# Designing a minibinder for the PH domain of Rho guanine nucleotide exchange factor 9

The target is the PH domain of rat Rho guanine nucleotide exchange factor 9.

Target sequence: ELIYTGEMAWIYQPYGRNQQRVFFLFDHQMVLCKKDLIRRDILYYKGRIDMDKYEVIDIEDGRDDDFNVSMKNAFKLHNKETEEVHLFFAKKLEEKIRWLRAFREERK

Starting binder: MSERERAVRELKDFLRVFMAIVEAQAAERRARQGERPSDGFVEVDDDVDEEMNKRFNEFLRRLRRAQ

Folding the sequences together gives this model.
């Protein structure tokens, strides 16, 4: 099943670059893609996150813990075994809420 | 079966094959470079097969039209 799709800003690990990605949340996995620089409707496959190895963590606005950036509409995925982190920023609070709801549906 | 459900199923079937190929190539590259296997996150940096990516986008267009 495809649970949810959306575009978010994404940072992998504390010192990673902020990048725009399109995400597809399925059961057990989330696929990430990059938009073509010119043809923005064209996507390139960039990877896959195993949702069974990550926990979803809500982040309060304004905190700047490990990533040295302002947090707005943010949440993260944290791998308990490797301590790897993916940080996400939604454009609007409503979109963050929809993502968190989608992750709860995936966990069922 | 609705058009959306069919488009999602077809996308998932394509992704299963496509990801297996791309991820196997990435794993081989990491092994050759002496890197440890990734755990829970597979990242593809470059060299996505152009023809495979065109097919991927055809499935995405079908999915968008079905919504």
């Amino acid at each position: 099943e495809l649970i949810y799709t959306g575009e978010m800003a994404w940072i992998y690990q504390p010192y990673g670059r902020n990048q725009q990605r399109v995400f597809f949340l399925f059961d057990h996995q989330m696929v990430l893609c990059k938009k073509d620089l010119i043809r923005r409707d064209i996507l390139y496959y960039k990877g896959r996150i195993d949702m069974d190895k990550y926990e979803v963590i809500d982040i309060e606005d304004g905190r700047d813990d490990d990533f040295n950036v302002s947090m707005k509409n943010a949440f993260k995925l944290h791998n308990k075994e490797t301590e790897e982190v993916h940080l996400f920023f939604a454009k609007k609070l409503e979109e963050k809420i929809r993502w968190l709801r989608a992750f709860r549906e995936e966990r069922k | 079966m609705s058009e959306r459900e069919r488009a999602v199923r077809e996308l998932k079937d394509f992704l299963r094959v496509f990801m297996a190929i791309v991820e196997a190539q990435a794993a081989e590259r990491r092994a050759r470079q002496g890197e440890r296997p990734s755990d829970g996150f597979v990242e593809v940096d470059d060299d996505v097969d152009e023809e495979m990516n065109k097919r991927f986008n055809e499935f995405l267009r079908r999915l968008r039209r079905a919504q």

Every structure and binding effect described here is inferred by computation, and none has been measured.

## The binder's loop and its flanking helices

What happens on swapping the binder's Phe41 to Asn, where the loop's aromatic ring nestles among the target's Trp10, Tyr12, Ile49 and His86?

The swap is predicted to be strongly deleterious, and the starting binder remains the working design. No reliable placement emerges for the variant. A small polar amide probably cannot fill this largely aromatic pocket.

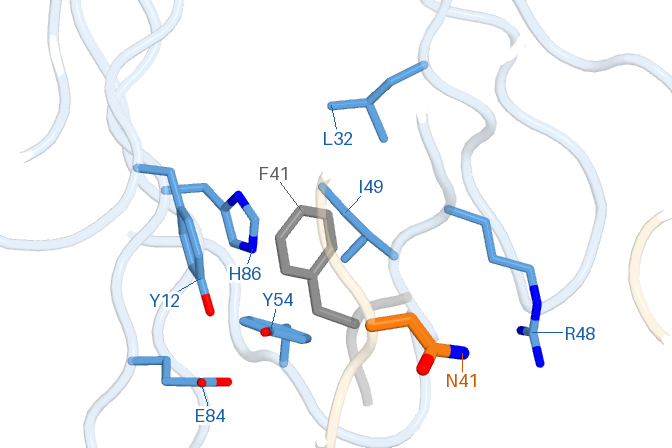
Phe41 to Asn, with the old side chain gray, the new one orange and target residues, including Tyr12, Ile49 and His86, blue. The close-ups each come from a single predicted structure, whose polar contacts are dashed; the text counts only contacts that most of the models share.

How does the binder fare with Phe18 to Ile and Asn53 to His? Phe18, in the first helix, rests on target Tyr45. Asn53, in the second, touches target Tyr44 and hydrogen-bonds to the backbone of target Leu43.

The pair comes out behind in the prediction. Ile18 only grazes Tyr45, while His53 keeps the Tyr44 contact but loses the hydrogen bond. Either loss could be responsible.

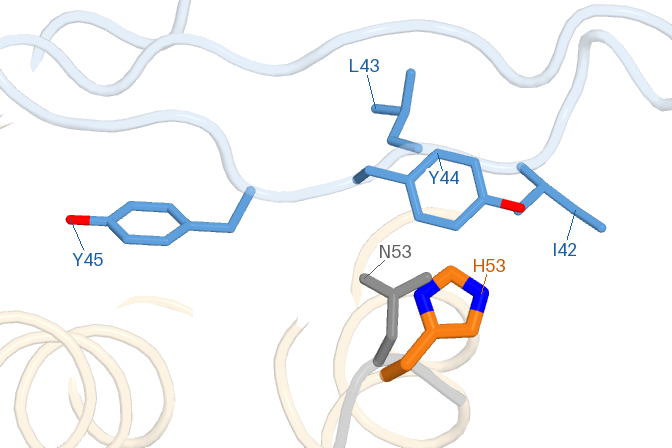
Asn53 to His beside target Leu43, Tyr44 and Tyr45.

What about Gly40 to Ser and Glu43 to Pro in the loop? Gly40 makes a backbone hydrogen bond with target Asp50, and Glu43 skims target Trp10, Tyr12, Lys46 and Gly47.

This variant is predicted to bind better and becomes the working design. Ser40 keeps the backbone bond, touches the target's Lys53 and Tyr54, and hydrogen-bonds to its Tyr54, Asn79 and Glu84. Pro43 makes little contact but may stiffen the loop. The first helix's contacts also shift, so neither swap can take sole credit.

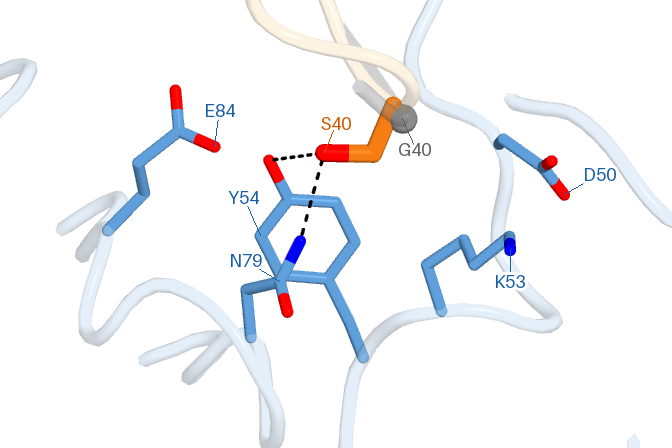
Gly40 to Ser among target Asp50, Lys53, Tyr54, Asn79 and Glu84.

What does Leu15 to Val do in the first helix, where the leucine now lies against target Tyr45?

It is predicted to be beneficial and joins the working design. Val15 touches target Arg48 as well as Tyr45. A compact side chain that branches near the backbone may seat the helix more snugly here.

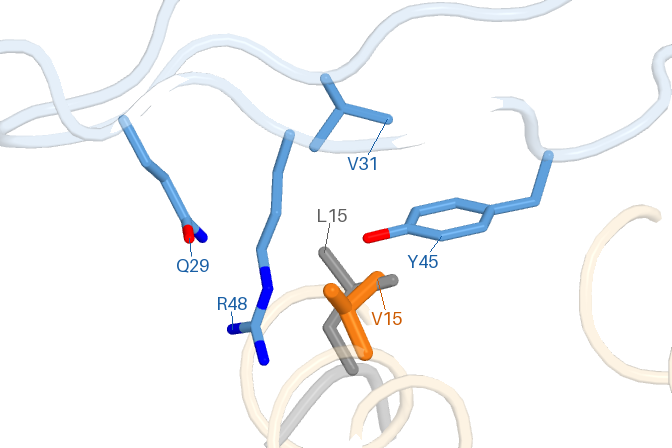
Leu15 to Val near target Val31, Tyr45 and Arg48.

## The second helix and the loop's side chains

How do Asp39 to Glu and Phe56 to Tyr work together? The loop's Asp39 forms a salt bridge with target Lys53, close to the like-charged target Glu81. The second helix's Phe56 leans on target Cys33 and Tyr45.

Binding is predicted to be worse, so neither is kept. The longer Glu39 loses the salt bridge, while Tyr56 retains both contacts. The lost charge pair may matter, as may a hydroxyl added to a greasy patch.

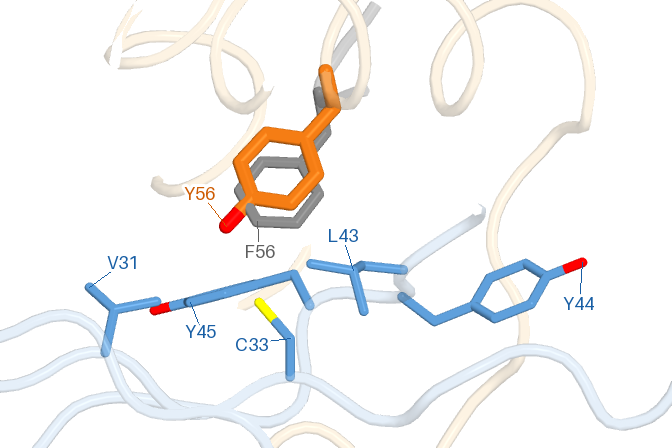
Phe56 to Tyr beside target Val31, Cys33 and Tyr45.

What follows from Leu11 to Met and Asn57 to Asp? Leu11, in the first helix, contacts target Phe26. Asn57, in the second, touches target Ile42 and hydrogen-bonds to the backbone of target Leu43.

The prediction puts this variant behind the working design. Met11 finds no lasting partner, and Asp57 keeps the hydrogen bond but leaves Ile42. Binder Val8 also slips off Phe26, so thinner hydrophobic packing is a plausible cause.

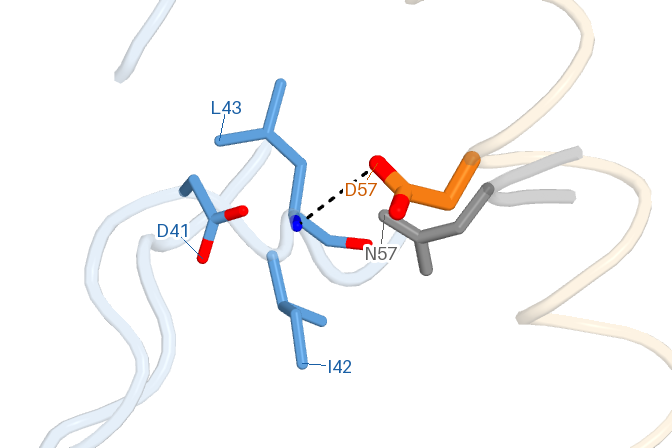
Asn57 to Asp beside target Asp41, Ile42 and Leu43.

What is the effect of Phe41 to Tyr, with the loop's ring now surrounded by target Trp10, Tyr12, Leu32, Gly47, Arg48, Ile49 and His86?

The swap is predicted to be deleterious and is dropped. Tyr41 stays in the pocket but loses touch with Gly47 and Arg48, and binder Asp39 loses its salt bridge. The pocket may accommodate the extra hydroxyl only by shifting the loop.

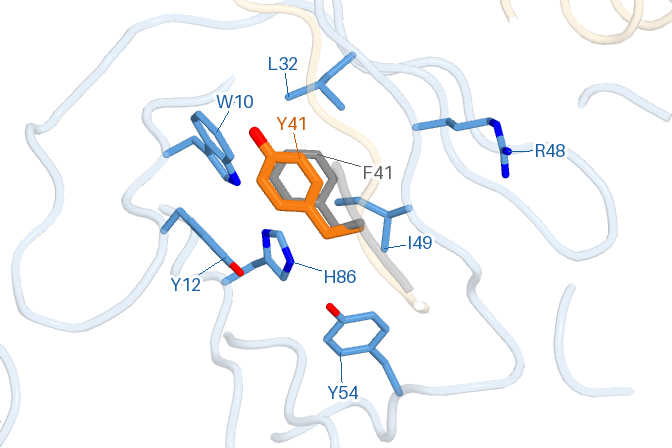
Phe41 to Tyr among target Trp10, Tyr12, Leu32, Ile49 and His86.

What if the loop takes Asp45 to Ser and Asp47 to Glu? Asp45 hydrogen-bonds through its backbone to target Lys46. Asp47 forms salt bridges with target Lys34 and Lys46 and touches target Tyr44.

The result is predicted to bind much worse. Ser45 preserves the backbone bond, but Glu47 makes no stable contact despite its unchanged charge. Removing one acid and lengthening another probably spoils the match to these lysines.

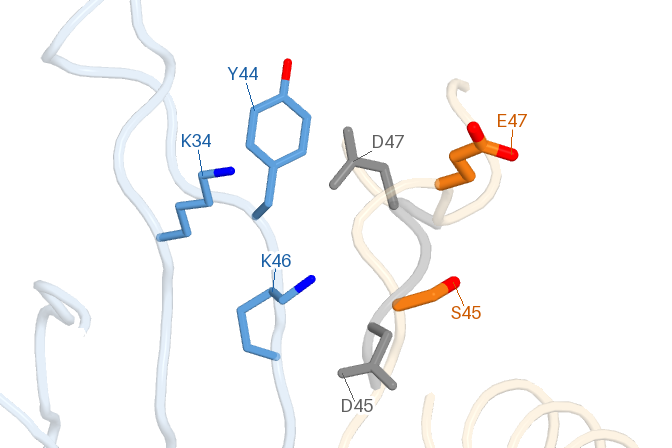
Asp47 to Glu and Asp45 to Ser near target Lys34, Tyr44 and Lys46.

## Along the two helices

How do Glu23 to Ile and Leu60 to Val compare with the working design? Glu23, in the first helix, touches target Tyr45 and Arg48, making a hydrogen bond and a salt bridge respectively. Leu60, in the second, sits against target Phe24 and Leu43.

They come out far behind in the prediction. Ile23 can make neither polar bond and disengages, while the shorter Val60 hardly reaches its partners. Both helices lose contacts, so the blame cannot be divided.

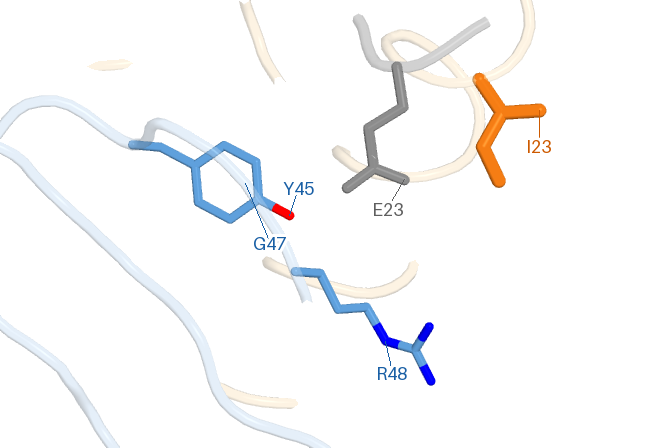
Glu23 to Ile near target Tyr45, Gly47 and Arg48.

What comes of Lys54 to Ala, at a second-helix position with no lasting target contact?

The swap is predicted to be neutral and is not adopted. Ala54 also stays clear of the target, which probably explains the indifference.

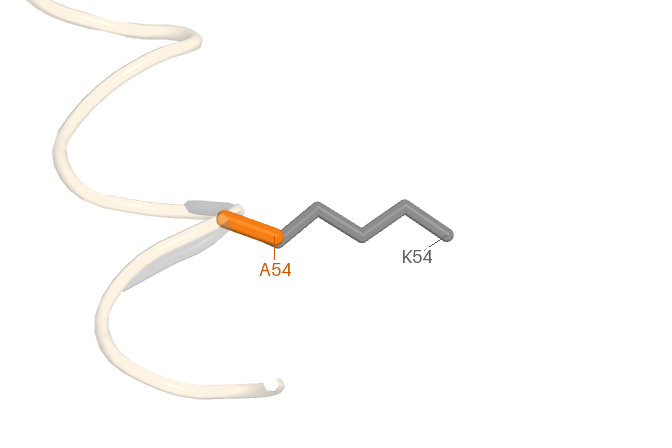
Lys54 to Ala, with no target residue near enough to draw.

What about Lys12 to Glu and Phe56 to Pro? Lys12, in the first helix, lies on target Phe26, while Phe56 covers target Cys33 and Tyr45.

The pair is predicted to be strongly deleterious, and the variant cannot be placed with confidence. Proline removes an aromatic ring and may break the second helix, while Glu12 could repel the nearby target Asp27. Without a dependable structure, both explanations are guesses.

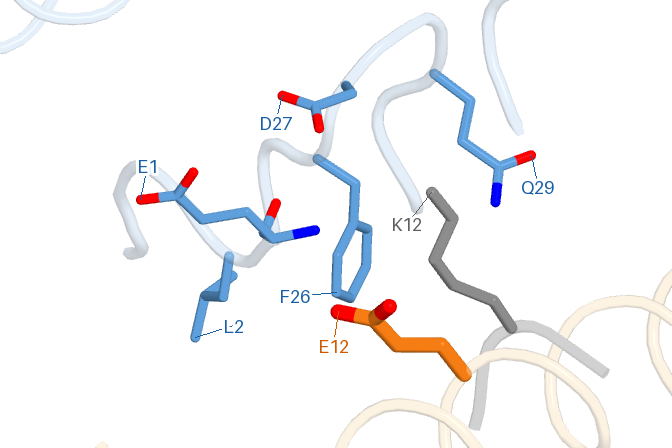
Lys12 to Glu, with the variant overlaid on the earlier design's pose, near target Phe26, Asp27 and Gln29.

How does the first helix respond to Arg16 to Leu and Met19 to Pro? Arg16 brushes target Arg48, and Met19 rests on target Tyr45.

Much worse binding is predicted. Leu16 still only brushes Arg48, and Pro19 touches both target residues, but binder Val8 and Val15 lose contacts. Proline lacks the backbone hydrogen that a helix needs, so distortion is a likely contributor.

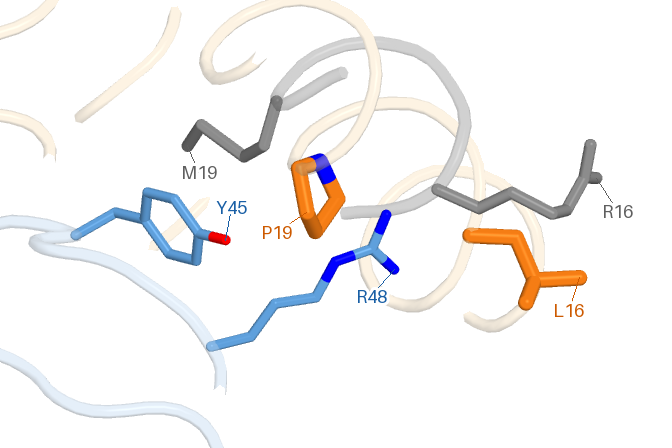
Met19 to Pro and Arg16 to Leu beside target Tyr45 and Arg48.

What do Ala20 to Gln and Asp45 to Arg bring? Ala20, in the first helix, makes glancing contact with target Arg48, and the loop's Asp45 has its backbone bond to target Lys46.

This variant falls far behind in the prediction. Gln20 makes no sustained contact, and Arg45 keeps the backbone bond. A positive charge beside Lys46 may be unwelcome. Both variants that remove Asp45 fare badly, although each carries a second swap.

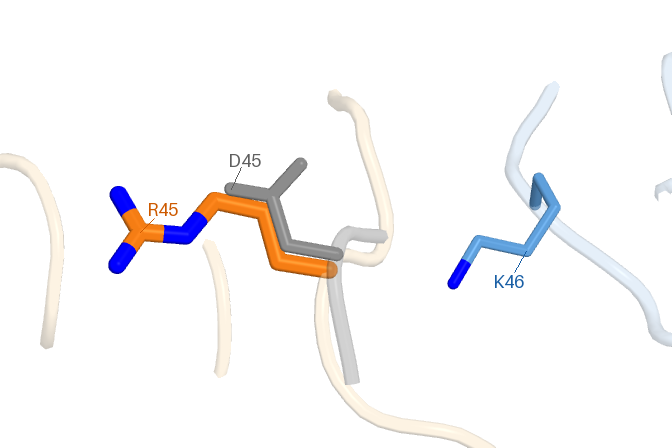
Asp45 to Arg beside target Lys46.

What happens with Val15 to Ile and Glu23 to Asp, where both first-helix residues contact target Tyr45 and Arg48?

The predicted effect is about neutral, and the working design stands. Ile15 trades Tyr45 for target Phe26 and Val31, while Asp23 preserves the hydrogen bond to Tyr45 and the salt bridge with Arg48. Each swap conserves the side chain's character, which may be why the pair is tolerated.

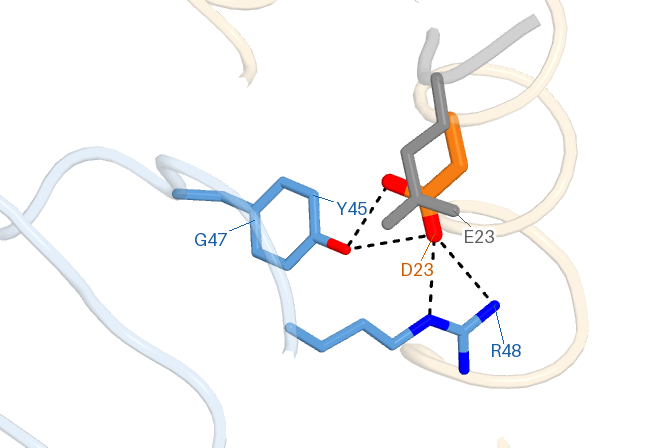
Glu23 to Asp near target Tyr45, Gly47 and Arg48.

What does Leu60 to Ala do on its own, at the second helix's contact with target Phe24 and Leu43?

It is predicted to be strongly deleterious. Ala60 scarcely reaches either residue, probably leaving a hydrophobic gap. This suggests that shortening Leu60 also contributed to the earlier loss with Val60.

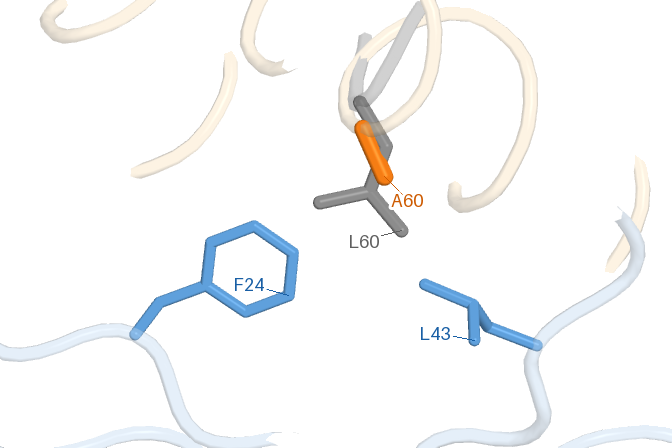
Leu60 to Ala facing target Phe24 and Leu43.

## The target's Phe26, Tyr45 and aromatic pocket

How do Lys12 to Ala and Met19 to Gln fare in the first helix, where Lys12 touches target Phe26 and Met19 touches target Tyr45?

The pair comes out ahead in the prediction and enters the working design. Ala12 keeps the Phe26 contact and hydrogen-bonds through its backbone to target Gln29. Gln19 touches Tyr45 and target Arg48 and hydrogen-bonds to Tyr45, a bond that binder Glu23 gives up. A small residue may let the helix approach while the amide satisfies the tyrosine's hydroxyl, but the two effects are not separated.

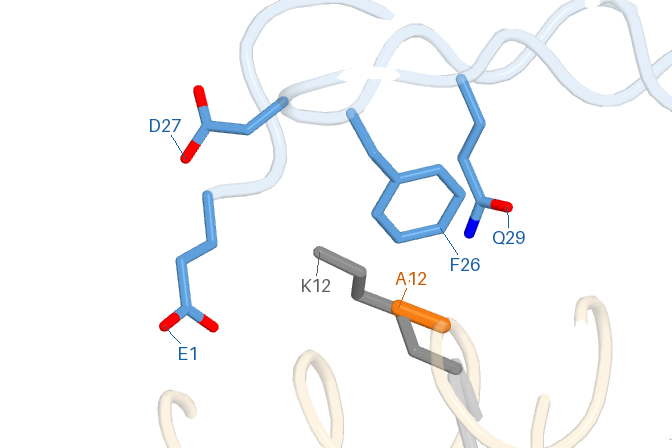
Lys12 to Ala near target Phe26, Asp27 and Gln29.

What does Phe41 to Tyr do in this setting? Phe41 contacts target Trp10, Tyr12, Leu32, Ile49 and His86, and its backbone hydrogen-bonds to target Glu84.

Again the variant is predicted to bind worse. Tyr41 gains a hydrogen bond to the backbone of target Lys46 and a contact with target Gly47, but leaves Leu32 and Ile49. The new bond apparently does not repay the lost hydrophobic packing.

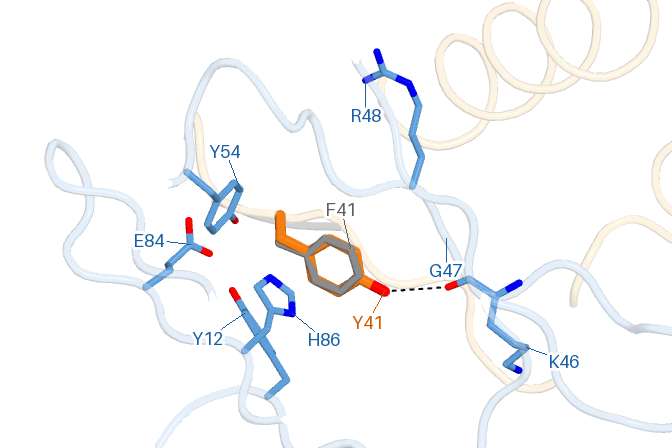
Phe41 to Tyr near target Tyr12, Lys46, Gly47 and His86.

And if Phe41 to Tyr, in that same pocket, comes with Asn53 to Leu? The second helix's Asn53 now hydrogen-bonds to the backbones of target Leu43 and Tyr45 and touches target Tyr44.

The combination is predicted to be strongly deleterious, with no trustworthy bound arrangement. Since Tyr41 alone costs less, Leu53 probably adds harm, as its side chain cannot make those hydrogen bonds.

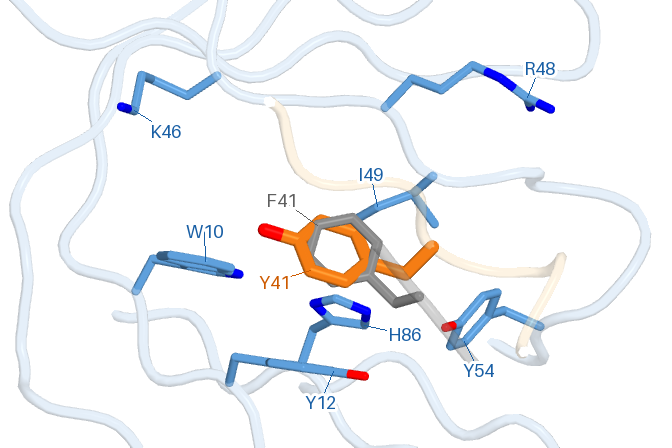
Phe41 to Tyr among target Trp10, Tyr12, Ile49 and His86.

## What the target wants from a binder

The best design carries Lys12 to Ala, Leu15 to Val, Met19 to Gln, Gly40 to Ser and Glu43 to Pro. It is predicted to bind much better than the starting binder, with a confidently modelled interface.

Its sequence: MSERERAVRELADFVRVFQAIVEAQAAERRARQGERPSDSFVPVDDDVDEEMNKRFNEFLRRLRRAQ

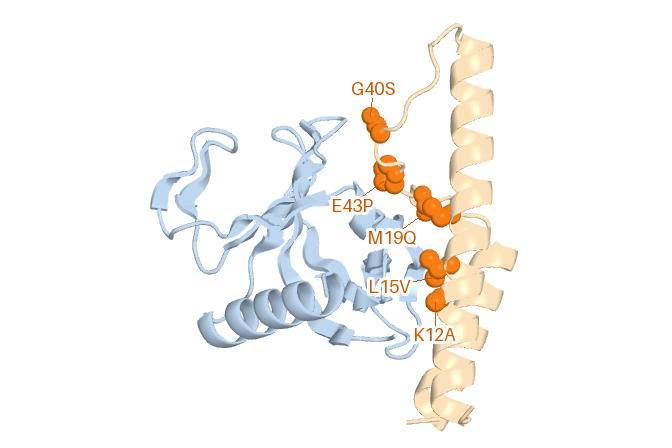
The whole final complex, with the target pale blue, the binder pale orange and the side chains that differ from the start as orange spheres.

The predictions most clearly favor two hydrophobic anchors on the binder: Phe41 in the target's pocket around Trp10, Tyr12 and His86, and Leu60 against target Phe24 and Leu43. In the first helix, they prefer valine to leucine at position 15, beside target Tyr45 and Arg48.

Paired swaps give less certain guidance. They favor a small Ala12 at target Phe26 together with a hydrogen-bonding Gln19 at target Tyr45. They also favor Ser40 with Pro43, although Ser40's hydrogen bonds are not evident in the final model. The predictions support keeping the binder's Asn53 and Asn57 to bond with the target's backbone, Phe56 over target Cys33, and the loop's aspartates near target Lys34 and Lys46.

They disfavor a polar group at binder position 41, a shorter side chain at 60 and, more tentatively, proline inside either helix or a positive charge facing target Lys46.